# Designing a minibinder against a winged helix-turn-helix regulator

The target is a winged helix-turn-helix transcriptional regulator from Bacillales, possibly one domain of it. Its site combines a charged helical stretch, a largely nonpolar patch and a loop.

Target sequence: MDKELVIELERIVREISVIVKRKGRDILNDFPITPPQFTALVWLQEEGDMTIGELSQKMYLACSTMTDLVDRMEKNDVVERVRDTRDRRVVRIHLLDKGVALIQDVMKARQAYLSEVMSHFSEDEIKEILKHLSLLHQEMNK

Starting binder, 79 residues: SSQAEIAREILSRPQYLEGEISDLAEDEEEARKAKGTFSRLLSKLRKAVKESGEDSEEVKRVVPQINYLLLQFGISLEL

In silico complex, binder last:
């Protein structure tokens, strides 16, 4: 394998990763949510209703910090506290429809950005990018 | 403990994490403030591990603060 190709591929992948992460953060500036709050919403969508303790453990945050995040998200109507139907002493955080819609809108904004970036590419060029990135992603997950 | 594993991850590559903060910050002012906070918390973490070990109460208190800062930039530590 050509060493110059590997050097360039590493640089391009690293730089694309930074660009995508920065843009994802910038996109959240247009929504009423901070990055830690968005991360919590995604956990709730993926795992279902969770206690403060469970969210704190997933996100490696202090329980007091998680309580503050949940309070703000509840005030913004994206989550609510609900009592467990099997044990009413247990309070879980439930993702509301507004929270689901927010996640979807953020993802749509991320997709719109990528669409704009590739607006000058032909459909064939986009298909080639998808093919080769998919192969790379597949190999990186082995 | 998971806090100890995260502490080791942070301490293994502090300059890389600081670089990510700079790369992901919206402007130089945000980068400067965040790197200052990161440096201060990193110093506390190093001291806590050295004096009391990675499972100490001080590590358990500092690690979540570092992780909260990193999450503001979308940086998630992988174990």
């Amino acid at each position: 394998m050509d060493k110059e190709l590997v050097i360039e591929l590493e640089r391009i992948v690293r730089e694309i990763s930074v660009i995508v992460k920065r843009k994802g953060r910038d996109i959240l500036n247009d929504f009423p949510i901070t990055p830690p709050q968005f991360t919590a919403l995604v956990w709730l969508q993926e795992e279902g209703d969770m206690t403060i303790g469970e969210l704190s453990q997933k996100m490696y945050l202090a329980c007091s910090t998680m309580t503050d995040l949940v309070d703000r998200m509840e005030k913004n109507d994206v989550v609510e506290r609900v009592r467990d139907t099997r044990d009413r002493r247990v309070v879980r955080i439930h993702l509301l429809d507004k929270g689901v819609a927010l996640i979807q809108d953020v993802m749509k904004a991320r997709q719109a950005y990528l669409s704009e970036v590739m607006s000058h590419f032909s459909e064939d060029e986009i298909k080639e990018i998808l093919k080769h990135l998919s192969l790379l992603h597949q190999e990186m997950n082995k | 403990s998971s806090q100890a594993e995260i502490a080791r991850e942070i301490l293994s590559r502090p300059q890389y994490l600081e670089g990510e903060i700079s790369d992901l910050a919206e402007d130089e002012e945000e980068a400067r403030k965040a790197k200052g906070t990161f440096s201060r918390l990193l110093s506390k973490l190093r001291k806590a591990v050295k004096e009391s070990g990675e499972d100490s109460e001080e590590v358990k208190r500092v690690v979540p603060q570092i992780n909260y800062l990193l999450l503001q930039f979308g940086i998630s530590l992988e174990l």

All structures and outcomes here are computed predictions, not measurements. Each step makes one or two swaps in the best binder so far, called the parent sequence.

## Around the target's Tyr60, Arg25 and Pro36

What does Ile6→Ser do, where the binder's first helix rests on target Tyr60? Predicted binding is essentially unchanged, and the parent stays. Serine makes no steady contact, while binder Leu71 picks up target Met59. The isoleucine contact appears dispensable.

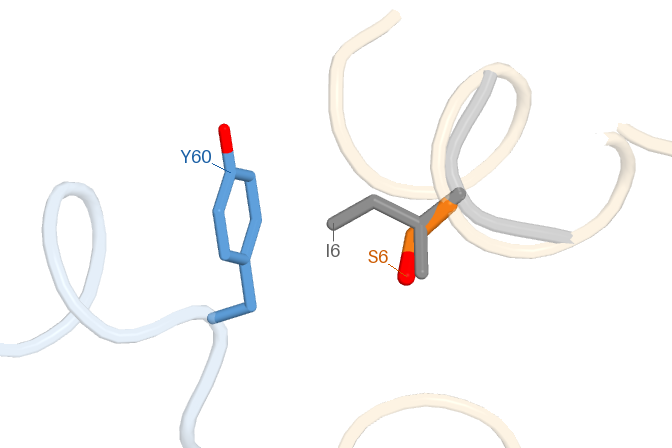
Ile6→Ser beside target Tyr60, with the old side chain gray, the new one orange and target residues blue. In every panel, a dashed line is a polar contact in that particular model; only those that persist from model to model count as bonds in the text.

How do Leu24→Phe and Gln72→Arg fare together? Leu24, in helix 2, lies against target Lys21 and Arg22; Gln72, in helix 4, touches target Pro36 and hydrogen-bonds through its backbone to Arg25. The pair is predicted to impair binding and is dropped. Phenylalanine meets target Val18 and Lys21, with a backbone bond to Arg25, while arginine only grazes Arg25, Pro35 and Pro36. That looser fit may matter, but either swap could be responsible.

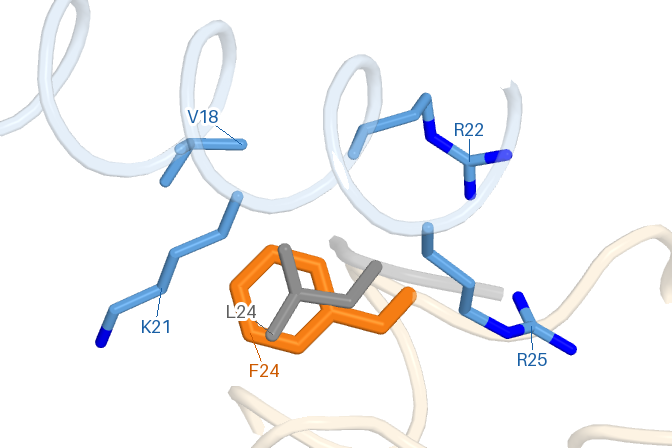
Leu24→Phe with target Val18, Lys21, Arg22 and Arg25.

What about Gln72→Asn, shortening the side chain beside target Pro36 and Arg25? This is a predicted gain, and it becomes the parent sequence. Both contacts persist, so they do not explain the difference; the shorter amide may simply fit more easily.

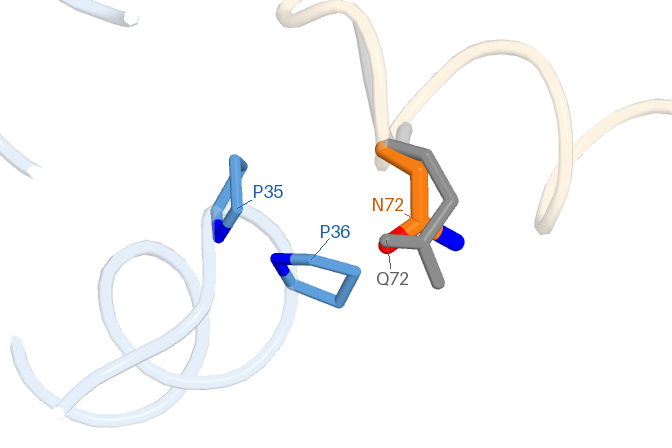
Gln72→Asn near target Pro35 and Pro36.

What follows from Phe73→Asp, replacing a helix 4 ring that leans on target Arg25? Predicted binding is sharply reduced, and the swap is discarded. No reliable bound arrangement emerges. Aspartate could in principle pair with arginine, but the ring's broad surface probably matters more here.

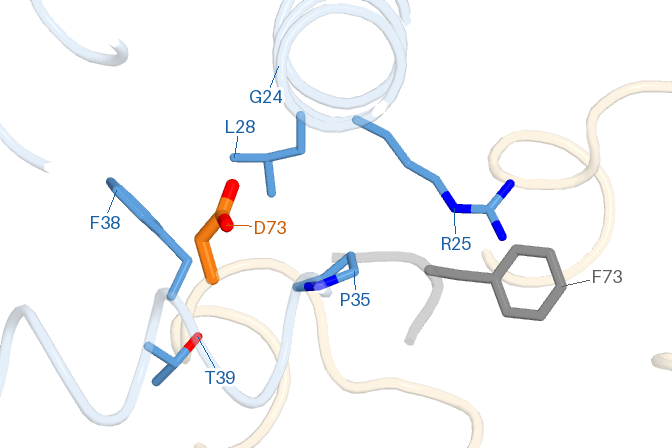
Phe73→Asp overlaid on the parent's pose, near target Arg25, Pro35 and Phe38.

What happens with Leu24→Lys and Glu26→Ala? In the parent, Leu24 touches target Lys21 and Arg22, and its backbone bonds to Arg25. The binder's loop residue Glu26 hydrogen-bonds to target Asn29 near the like-charged Asp26. The combination is expected to hurt badly and is set aside. Its placement on the target is uncertain. Added positive charge beside basic residues is one plausible cause, the loss of glutamate another.

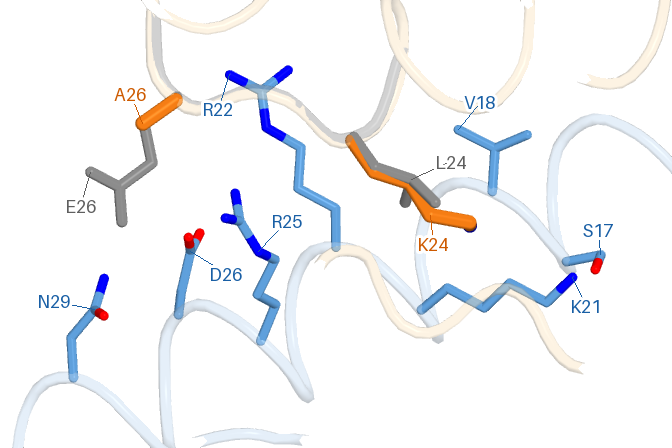
Leu24→Lys and Glu26→Ala overlaid on the parent's pose, with target Lys21, Arg22, Arg25, Asp26 and Asn29.

## Along the binder's fourth helix

What is the effect of Leu71→Ala, trimming a side chain that sits against target Pro36 and Leu61? The result is a far poorer predicted binder, so leucine stays. The variant cannot be docked with confidence, probably because alanine is too short to fill this nonpolar space.

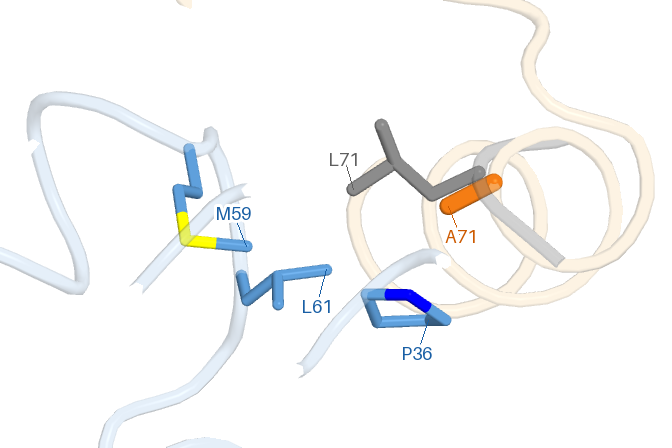
Leu71→Ala overlaid on the parent's pose, with target Pro36, Met59 and Leu61.

How about Ser2→His with Pro64→Leu? Ser2, in helix 1, touches target Tyr60, and Pro64, in helix 4, meets Leu61 and Ala62 of the same target loop. Together they bring a predicted loss and are not kept. Histidine retains its contact, leucine adds Tyr60 to proline's partners, and binder Val63 also reaches Tyr60. These extra contacts leave the loss unexplained.

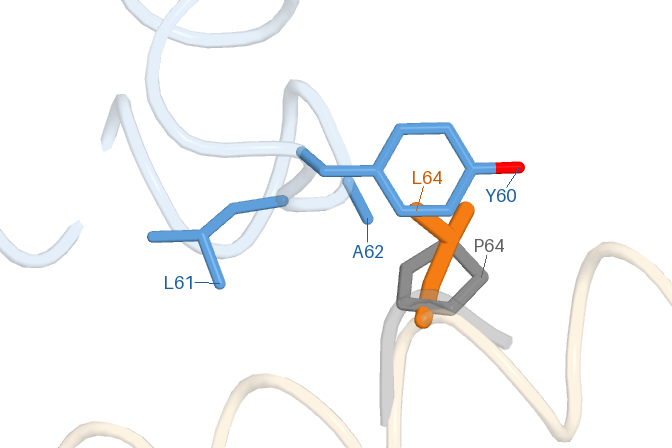
Pro64→Leu with target Tyr60, Leu61 and Ala62.

And Pro64→Met alone, against target Leu61 and Ala62? Predicted binding stays about level, so the parent stands. Methionine keeps both contacts, and it and binder Val63 now touch target Tyr60. A long side chain evidently can fit, though the added packing brings no clear benefit.

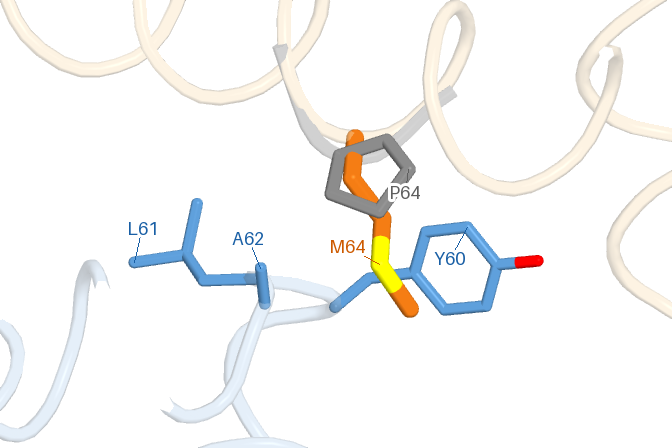
Pro64→Met with target Tyr60, Leu61 and Ala62.

What does Asn72→Tyr do at the position touching target Pro36 and bonded to Arg25? It is predicted to impair binding severely, and asparagine remains. Tyrosine keeps those contacts and adds target Pro35, but binder Leu71 loses Pro36. The bulky ring may push its neighbour out of place.

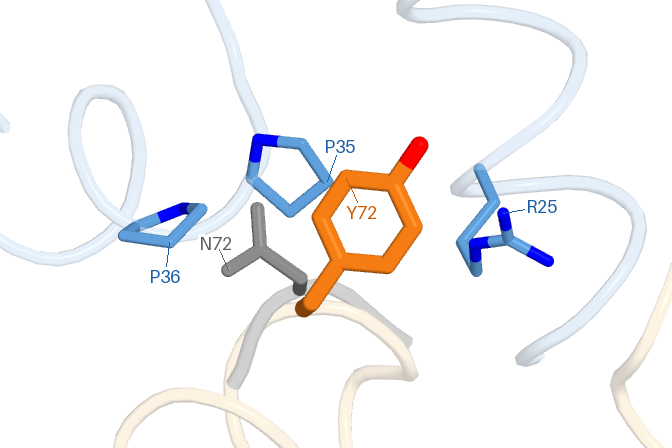
Asn72→Tyr with target Arg25, Pro35 and Pro36.

What comes of Leu24→Arg with Asn72→Leu? The old residues lie against target Lys21 and Arg22, and against Pro36, respectively; both bond to Arg25 through their backbones. This step is a large predicted loss and is abandoned. The backbone bonds survive, and the new leucine still touches Pro36. However, arginine brings like charge beside target Lys21, binder Glu20 loses its salt bridge to that lysine, and binder Leu71 leaves Pro36. Repulsion and disturbed packing may both contribute.

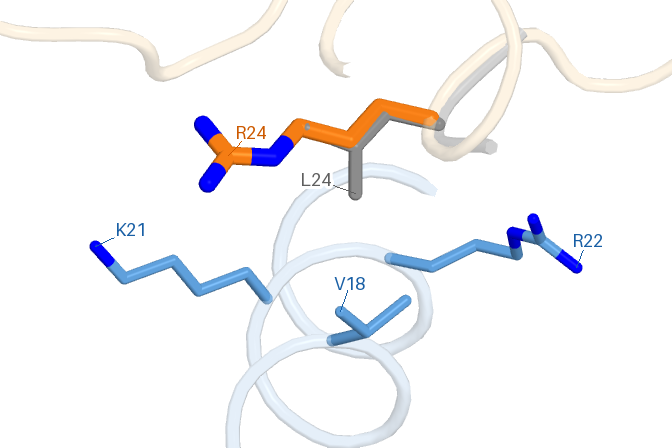
Leu24→Arg with target Val18, Lys21 and Arg22.

How do Pro64→Ser and Asn67→Ala work out? Pro64 contacts target Leu61 and Ala62, while Asn67 touches target Tyr60 and hydrogen-bonds to the backbone of Met59 and Tyr60. Predicted binding is improved, and both swaps enter the parent sequence. Serine keeps proline's contacts and adds a hydrogen bond to the backbone of Ala62. Alanine gives up asparagine's bonds but still touches Tyr60. Binder Leu71 gains target Thr39, and binder Leu77 gains Tyr60. Smaller side chains may let the helix settle closer, though neither swap can be credited alone.

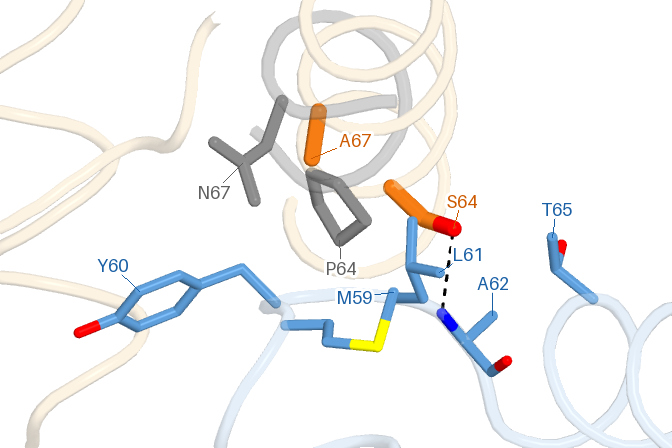
Pro64→Ser and Asn67→Ala with target Met59, Tyr60, Leu61, Ala62 and Thr65.

## The charged stretch

What does Glu20→Gln do, where helix 2 forms a salt bridge with target Lys21? Predicted binding hardly moves, and glutamate is retained. Glutamine only brushes the lysine, suggesting that this bridge contributes little.

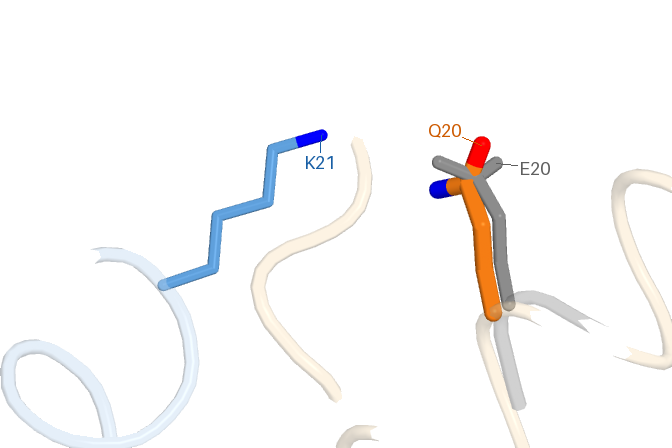
Glu20→Gln beside target Lys21.

And Glu30→Ile, at helix 3's salt bridge with target Arg25? This swap is expected to hurt greatly and is left behind. No dependable complex is predicted. Isoleucine cannot balance the arginine's charge, which likely makes this pairing much more important than the one at Lys21.

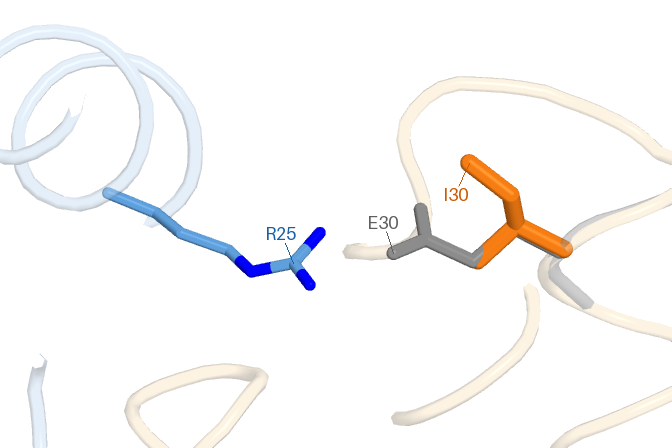
Glu30→Ile overlaid on the parent's pose, beside target Arg25.

What about Glu26→Asp in the binder's loop, where glutamate bonds to target Asn29 near target Asp26? The predicted effect is negligible, and the parent carries on. Aspartate trades the Asn29 bond for a salt bridge to target Arg25, still close to the like charge. The changes may roughly cancel.

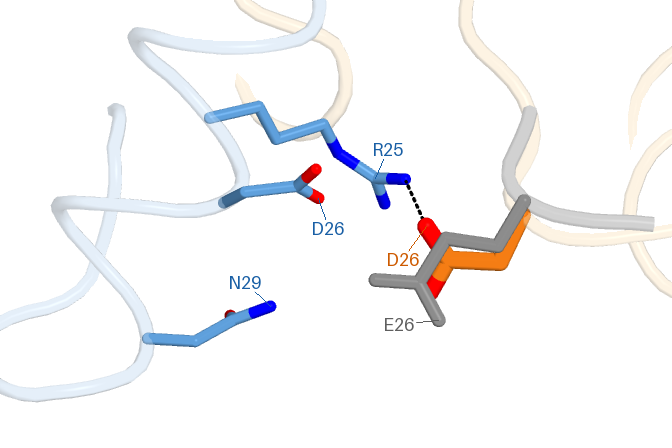
Glu26→Asp with target Arg25, Asp26 and Asn29.

## The target's Lys21 helix and Ala62 loop

How does Leu24→Val fare with Ser64→Ala? Leu24 contacts target Lys21, Arg22 and Arg25; Ser64 touches target Leu61 and Ala62, bonding to the latter's backbone. This makes a poorer predicted binder, so neither swap is kept. Valine preserves leucine's contacts and adds packing against Arg25, while alanine keeps its packing but loses the hydrogen bond. That bond may matter, although valine's different shape could also be the cause.

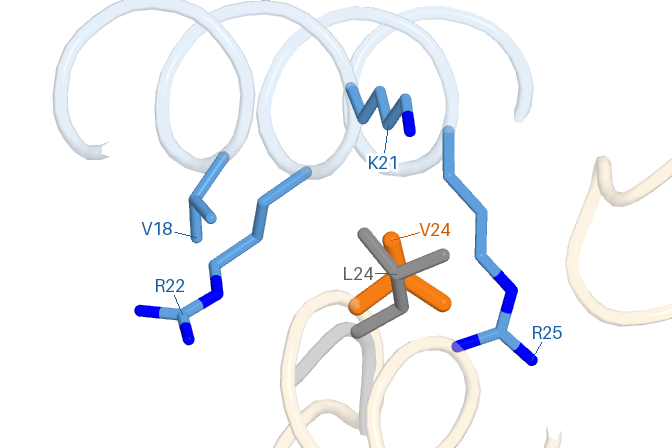
Leu24→Val with target Val18, Lys21, Arg22 and Arg25.

What results from Ser64→Val and Leu79→Gln? Ser64 bonds to the backbone of target Ala62, and Leu79, at the binder's tail, has only a glancing contact with target Tyr60. Predicted binding falls steeply, and the parent is unchanged. No convincing bound pose is found. Valine lacks the hydroxyl and branches near the backbone, while glutamine might unsettle the binder's own packing; their effects cannot be separated.

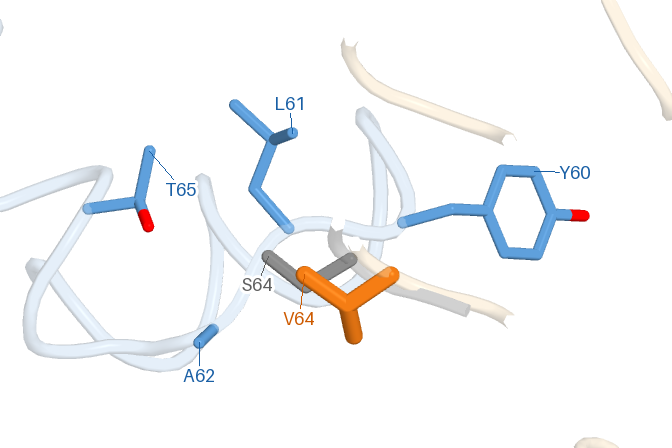
Ser64→Val with target Tyr60, Leu61, Ala62 and Thr65.

## What this target wants

The best design carries Gln72→Asn, Pro64→Ser and Asn67→Ala. It is a far better predicted binder than the start, with a confidently modelled interface.

Final sequence: SSQAEIAREILSRPQYLEGEISDLAEDEEEARKAKGTFSRLLSKLRKAVKESGEDSEEVKRVVSQIAYLLLNFGISLEL

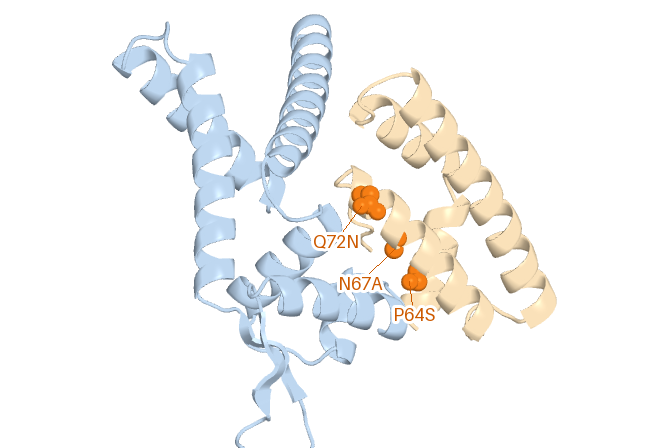
The final complex, with the target pale blue, the binder pale orange and side chains that differ from the start as orange spheres.

The predictions favor meeting target Arg25 with both an acid, binder Glu30, and an aromatic ring, binder Phe73. Against target Pro36, Thr39 and Leu61, they favor a sizeable hydrophobic side chain, Leu71, with a compact amide, Asn72, next door. Binder Tyr68 also covers target Pro36, Leu61, Thr65 and Leu69, though it is never varied.

At the target's loop, the small pair Ser64 and Ala67 does best in the predictions. Leucine remains the preferred choice at binder position 24, although every alternative comes with a second swap. Binder positions 6 and 20 look permissive, and 26 accepts either acid.

The predictions argue against removing the charge at binder position 30, shrinking 71, placing an acid at 73 or a bulky ring at 72, and, more tentatively, putting positive charge at 24 beside target Lys21 and Arg22.